Researcher: Which surface of the target, an archaeal DsrE family protein, does this 72-residue minibinder cover? These are the starting sequences.

Target: MPGALYLLLSGPADAGRALELLRLAESQAGSGDHGVAVLLQGDAVAWLAGGDSDEATGAPLAEAQSTLQVISELGGAVFACSHSLAERGIVPALKVREALAPQRVSQAIARGWQVISG

Binder: SKAALRRRMKQKRKIIKKVSKTIKRLAAKKKAGKASKKERKKLSDSKRARRIATTQYARNSTAYAILEALGL

Predicted starting complex, target first:
Amino acid sequence: MPGALYLLLSGPADAGRALELLRLAESQAGSGDHGVAVLLQGDAVAWLAGGDSDEATGAPLAEAQSTLQVISELGGAVFACSHSLAERGIVPALKVREALAPQRVSQAIARGWQVISG
Amino acid sequence: SKAALRRRMKQKRKIIKKVSKTIKRLAAKKKAGKASKKERKKLSDSKRARRIATTQYARNSTAYAILEALGL
Repeated sequence: MPGALYLLLSGPADAGRALELLRLAESQAGSGDHGVAVLLQGDAVAWLAGGDSDEATGAPLAEAQSTLQVISELGGAVFACSHSLAERGIVPALKVREALAPQRVSQAIARGWQVISG
Repeated sequence: SKAALRRRMKQKRKIIKKVSKTIKRLAAKKKAGKASKKERKKLSDSKRARRIATTQYARNSTAYAILEALGL
């Protein structure tokens, strides 16, 4: 059964856009109508940064991480682009599967999954 | 379809069961004063996931019952 791959490209600098995509993914994971995967690529891997700073990025970062955790607990898969993580020196603070983003996107397309980017 | 609803209900039951075990473990830790900040956040997230799954189970159960009543 085809699902949806949510390709998150927006990092904390565009938090509103990123959070809207994550909320949509959470809603779809909750419904169970289709499989759900989230792939964080580029600047979006910053949502996985460690430290729950209560400062300038604290609230959006906390919401993004909570939403990702909830998606995972609802049966969604969460992937992070290994290249994007390495470039930014980010060690994920959440349980994620590292992937090569082009391969993951190509696999989703081959399976007939919808790819939704933001 | 009734088959799709039954499948979703089964999936939600499994999720609720798994998440409830996590909630019980972390709630006991919190009551004992031994839950870290990360564990308290995880507890809150897990309660949110359970609420979502429980709501969806109830919606699917209602939809299934309506189809049964209509003979569909």

Modeller: Two binder helices cover a mostly helical patch, formed chiefly by target residues from Glu26 to Asp33 and from Ala62 to Gly75. The structures and all effects on binding are computed predictions, with no assay behind them.

Researcher: Take each mutant against the parent sequence, meaning the best design so far. What does K12N do?

Modeller: Lys12, in the binder's first helix, hydrogen-bonds to the backbone of target Gly30. The mutant ranks lower. Asn12 hardly reaches Gly30, probably because it is too short, and new bonds from binder Arg48 to target Glu63 and Thr67 apparently do not compensate.

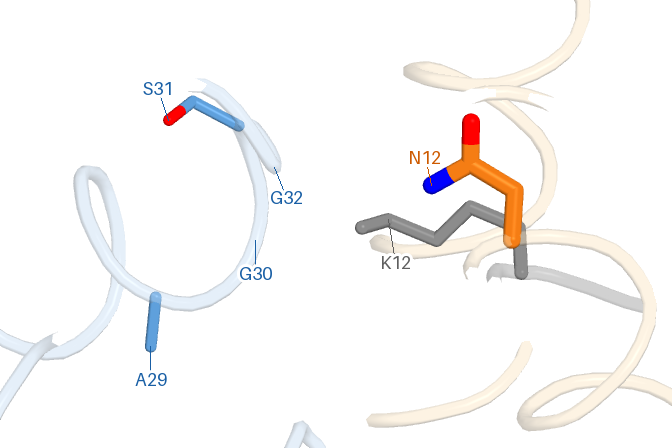
K12N beside target Ala29 to Gly32, with the old side chain gray, the new one orange and target residues blue. These views use one predicted model apiece and draw its polar contacts as dashes; the text counts only contacts that most of the models share.

Researcher: In the same helix, Ile15 rests against target Leu74. How does I15L fare?

Modeller: It is predicted to weaken binding. Leu15 still meets Leu74, so the contacts do not explain the loss. Isoleucine's branching may simply fit better.

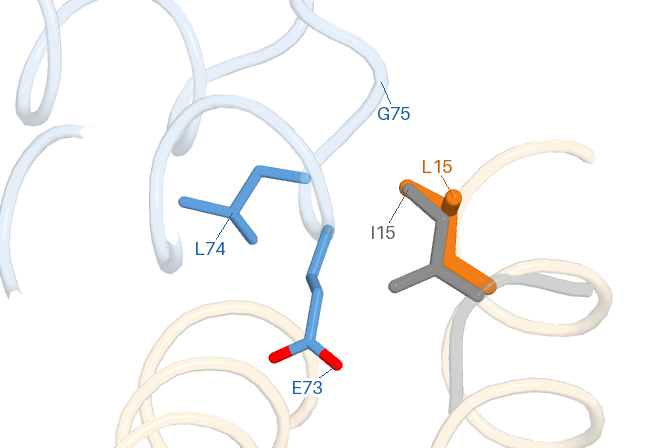
I15L near target Glu73, Leu74 and Gly75.

Researcher: What about D45R, in the second helix?

Modeller: Asp45 hydrogen-bonds to target Ser66 and lies against both Ser66 and Gln69. This mutant ranks far lower. No reliable bound arrangement emerges, perhaps because arginine is too long or adds positive charge to an already basic helix.

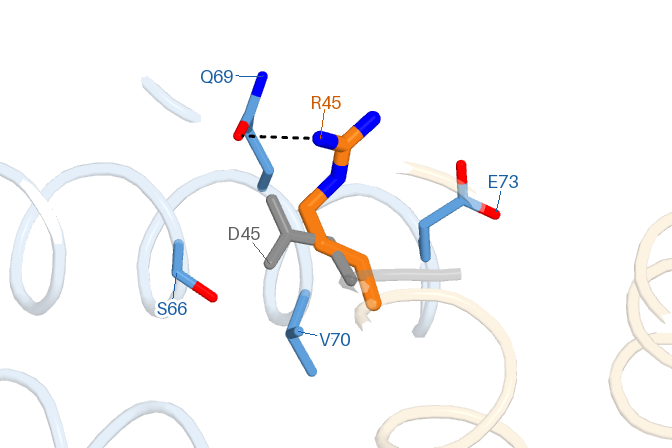
D45R with target Ser66, Gln69, Val70 and Glu73.

Researcher: Further along that helix, Gln56 sits against target Gly30 and Ser31. What happens with Q56T?

Modeller: The mutant ranks higher and becomes the parent sequence. Thr56 keeps the Ser31 contact and hydrogen-bonds to the Gly30 backbone. Binder Lys12 gains a bond to the backbone of target Ala29, while binder Arg8 loses its packing against target Asp33. A short hydroxyl-bearing side chain seems well suited to the exposed backbone around glycine.

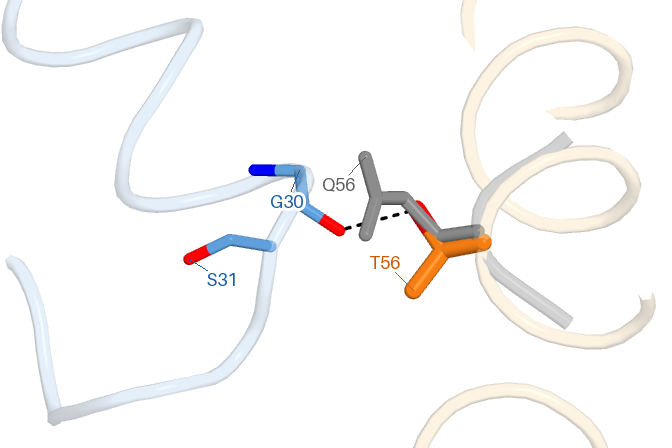
Q56T beside target Gly30 and Ser31.

Researcher: And S46P?

Modeller: Ser46, in the second helix, hydrogen-bonds to target Glu73. The mutation is predicted to weaken binding greatly, and the binder cannot be placed with confidence. Proline lacks both the hydroxyl and the backbone NH, so it likely disturbs the helix as well as removing that bond.

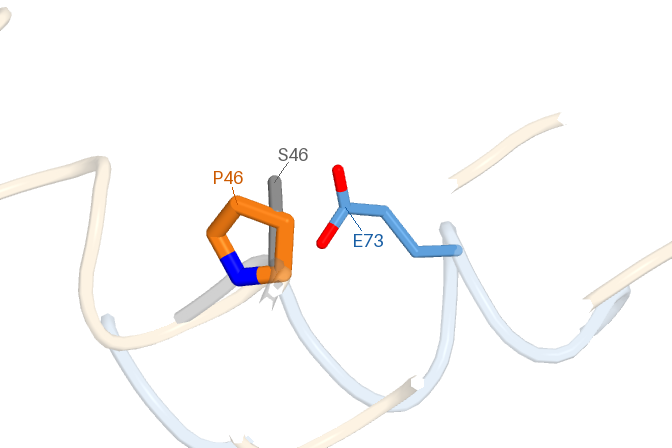
S46P overlaid on the parent's pose, near target Glu73.

Researcher: Nearby, binder Arg48 forms a salt bridge with target Glu26 and leans on target Val70. How does R48Q compare?

Modeller: It ranks far lower, with no dependable model of the complex. Glutamine is neutral and shorter, so it presumably cannot replace arginine's charge and reach.

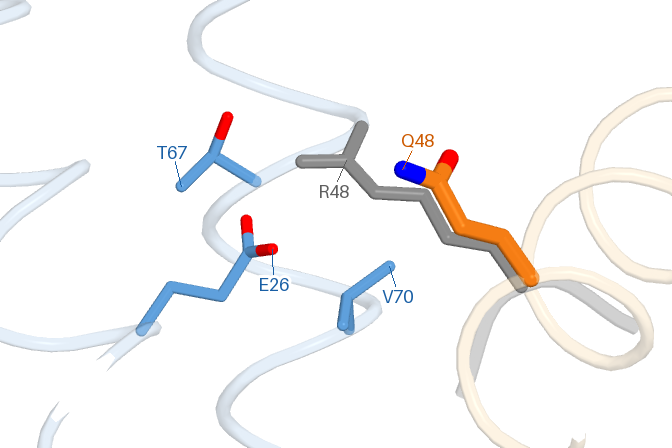
R48Q overlaid on the parent's pose, with target Glu26, Thr67 and Val70.

Researcher: Its neighbour Ala49 touches target Leu74. What does A49G do?

Modeller: Predicted binding weakens. Gly49 only grazes target Val70, Glu73 and Leu74, although binder Arg48 gains a salt bridge with target Glu63. Removing the methyl group probably costs both hydrophobic contact and helix stability.

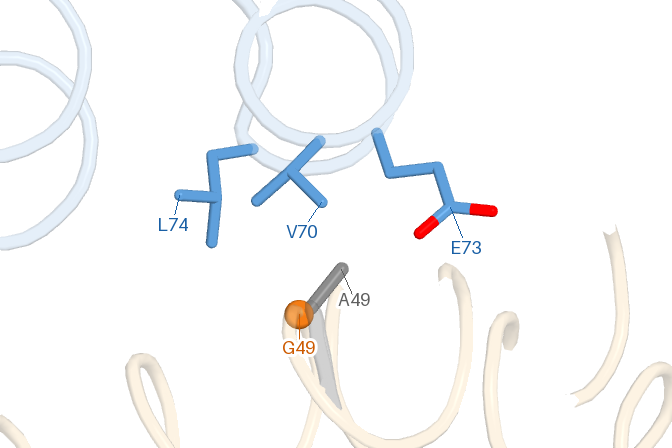
A49G facing target Val70, Glu73 and Leu74.

Researcher: Back at binder Ser46, with its hydrogen bond to target Glu73, what about S46N?

Modeller: It ranks about the same, so serine stays. Asn46 scarcely contacts Glu73, and binder Lys42 loses its salt bridge to that residue. New links from binder Arg7 to the target's Gly32 backbone and from binder Arg48 to target Glu63 may compensate. This suggests that proline's problem lies more with the helix than with the missing bond.

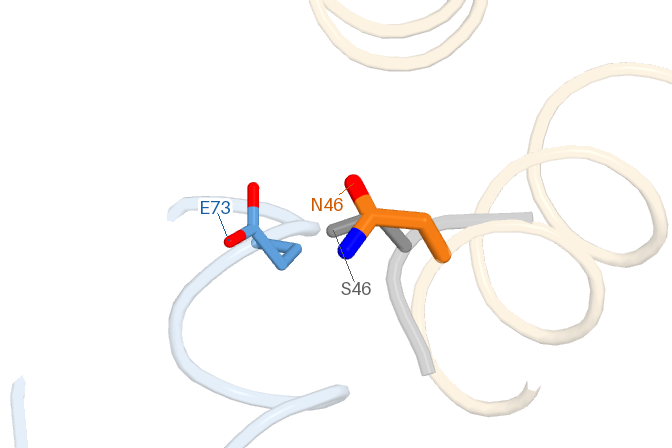
S46N beside target Glu73.

Researcher: How does R48I fare, given that the arginine contacts target Glu26 and Val70?

Modeller: It is predicted to weaken binding sharply, leaving the binder's placement uncertain. Isoleucine could in principle pack against valine, but like glutamine it cannot form the salt bridge, which points to a need for a long, positive side chain.

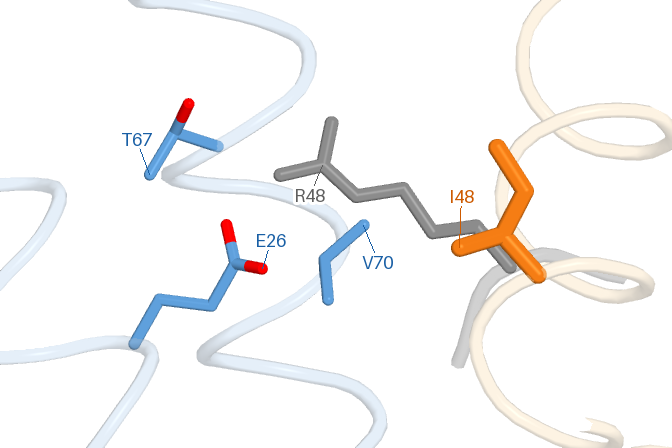
R48I overlaid on the parent's pose, with target Glu26, Thr67 and Val70.

Researcher: Lys42, in the second helix, pairs with target Glu73. What does K42R change?

Modeller: The mutation is predicted to strengthen binding and joins Q56T in the parent sequence. Arg42 keeps the salt bridge and also lies against target Gln69. Its broad guanidinium group probably adds contact surface while preserving the charge.

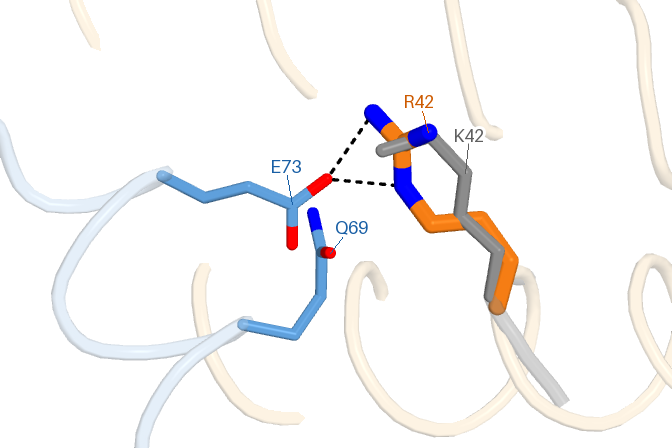
K42R with target Gln69 and Glu73.

Researcher: And K41T, next door?

Modeller: Lys41 hydrogen-bonds to the target's Ala62 backbone and to its Ser66. The ranking is essentially unchanged, and lysine is retained. Thr41 merely brushes Ser66, so those bonds seem to contribute little, perhaps because water competes for them.

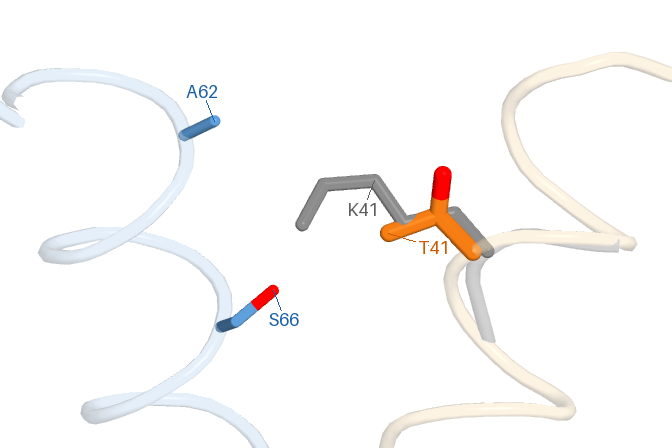
K41T near target Ala62 and Ser66.

Researcher: What does I15K do, where the binder's isoleucine meets target Leu74?

Modeller: That mutant ranks far lower and yields no trustworthy bound structure. A charged group beside leucine likely pays for shedding water without gaining a partner.

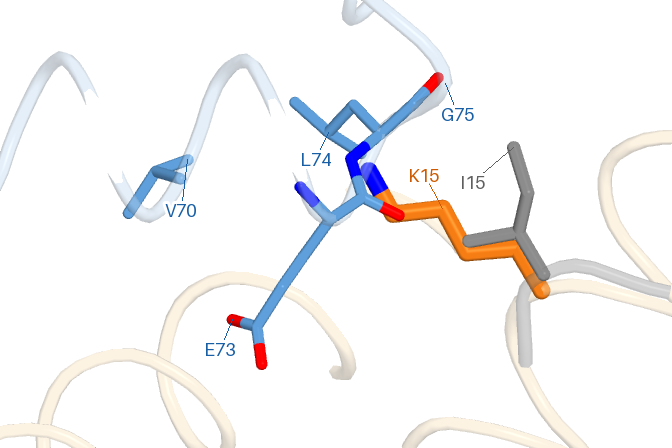
I15K overlaid on the parent's pose, near target Val70, Glu73, Leu74 and Gly75.

Researcher: Lys38, early in the second helix, only skims target Ala93. What about K38V?

Modeller: Predicted binding holds about level, and the mutation is not carried forward. Val38 has no persistent target contact, as expected for a position at the edge of the interface.

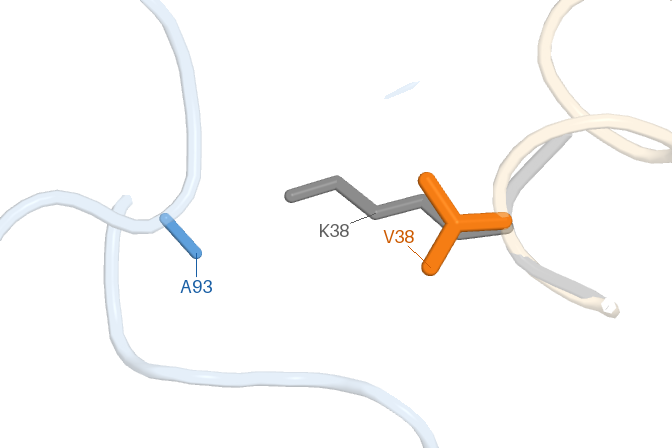
K38V with target Ala93.

Researcher: How does R8I compare, in the first helix?

Modeller: In the parent sequence, Arg8 rests on target Gly32 and forms a salt bridge with target Asp33. The mutant ranks higher and becomes the new parent. Ile8 keeps only the Gly32 contact, so the contacts do not account for the gain. Possibly a compact hydrophobic side chain covers this loop at less cost than a flexible, charged one.

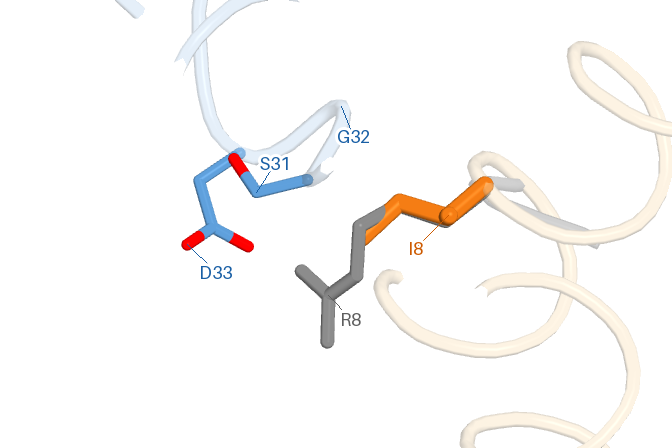
R8I beside target Ser31, Gly32 and Asp33.

Researcher: Ala53, in the binder's second helix, is only just in contact with target Leu74. What does A53L do?

Modeller: It is predicted to weaken binding severely, and no convincing bound position is found. There is probably too little room for leucine, whose bulk would push the helix away from the target.

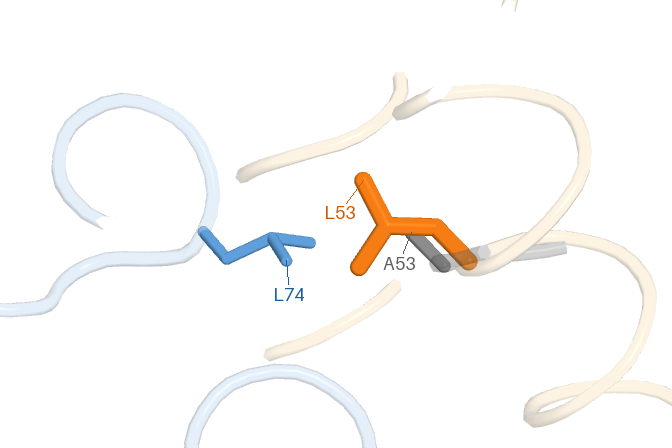
A53L overlaid on the parent's pose, beside target Leu74.

Researcher: Binder Asp45 bonds to target Ser66 and touches target Gln69. What happens with D45T?

Modeller: It ranks about level with the parent, which keeps aspartate. Thr45 sits against target Ser66, Gln69 and Val70 and hydrogen-bonds to target Glu73. Binder Arg42 adds packing against Glu73, while binder Lys41 loses its bonds to target Ala62 and Ser66. Gains and losses may cancel, and small size seems to matter more here than negative charge.

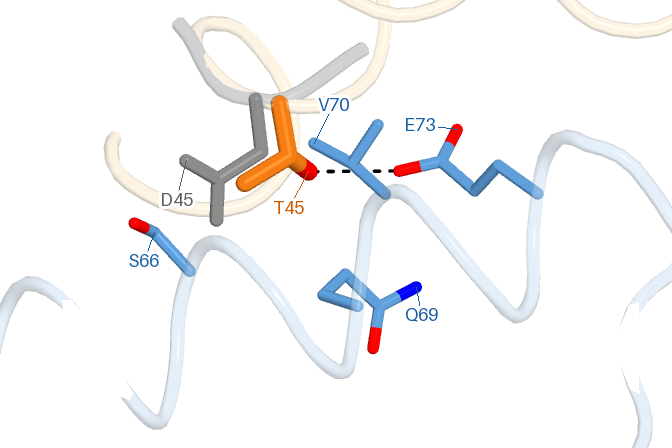
D45T with target Ser66, Gln69, Val70 and Glu73.

Researcher: And I15R, replacing the isoleucine against target Leu74?

Modeller: Binding is predicted to weaken greatly. Arg15 contacts target Leu74 and Gly75, and binder Lys41 loses its bond to target Ser66. Those changes hardly explain so large a drop. As with lysine, the likely cost is charge at a hydrophobic spot.

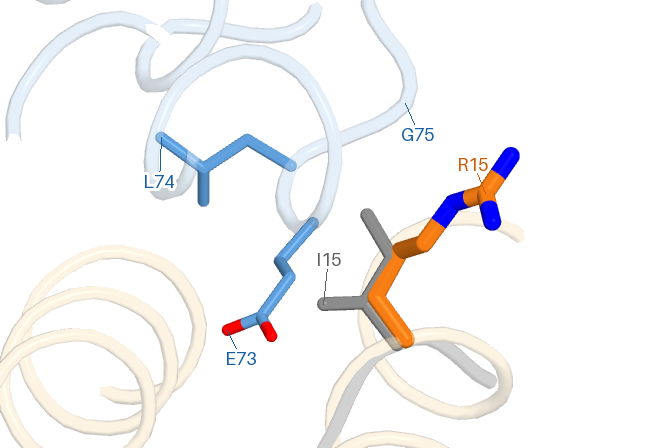
I15R near target Glu73, Leu74 and Gly75.

Researcher: Which sequence ranks highest overall?

Modeller: The one carrying Q56T, K42R and R8I. It ranks far higher than the starting design, and its interface is predicted with confidence.

Final binder: SKAALRRIMKQKRKIIKKVSKTIKRLAAKKKAGKASKKERKRLSDSKRARRIATTTYARNSTAYAILEALGL

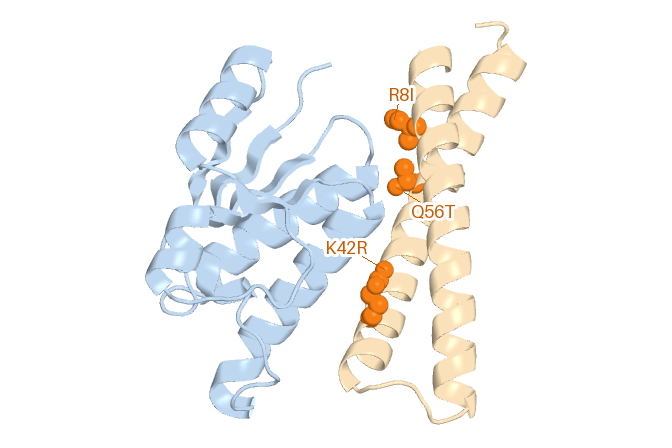
The whole final complex, with the target pale blue, the binder pale orange and the side chains changed by R8I, K42R and Q56T as orange spheres.

Researcher: What does this target want from a binder?

Modeller: The predictions favor a close hydrophobic fit around target Leu74, supplied by binder Ile15, Ala49 and Ile52, though the last is not varied here. Isoleucine is preferred even to leucine at position 15, and alanine suits both 49 and 53. Around that patch, they favor arginine at binder positions 48 and 42, pairing with target Glu26 and Glu73 respectively, and a short polar residue such as aspartate or threonine at 45. Against target Gly30 to Gly32, they prefer threonine at binder position 56 and lysine at 12 for backbone hydrogen bonds, with isoleucine at 8 for packing.

Binder positions 38 and 41 appear tolerant, and 46 accepts serine or asparagine. The changes predicted to cost most, and so the ones to avoid, are positive charge at 15, arginine at 45, proline at 46, loss of the arginine at 48 and added bulk at 53.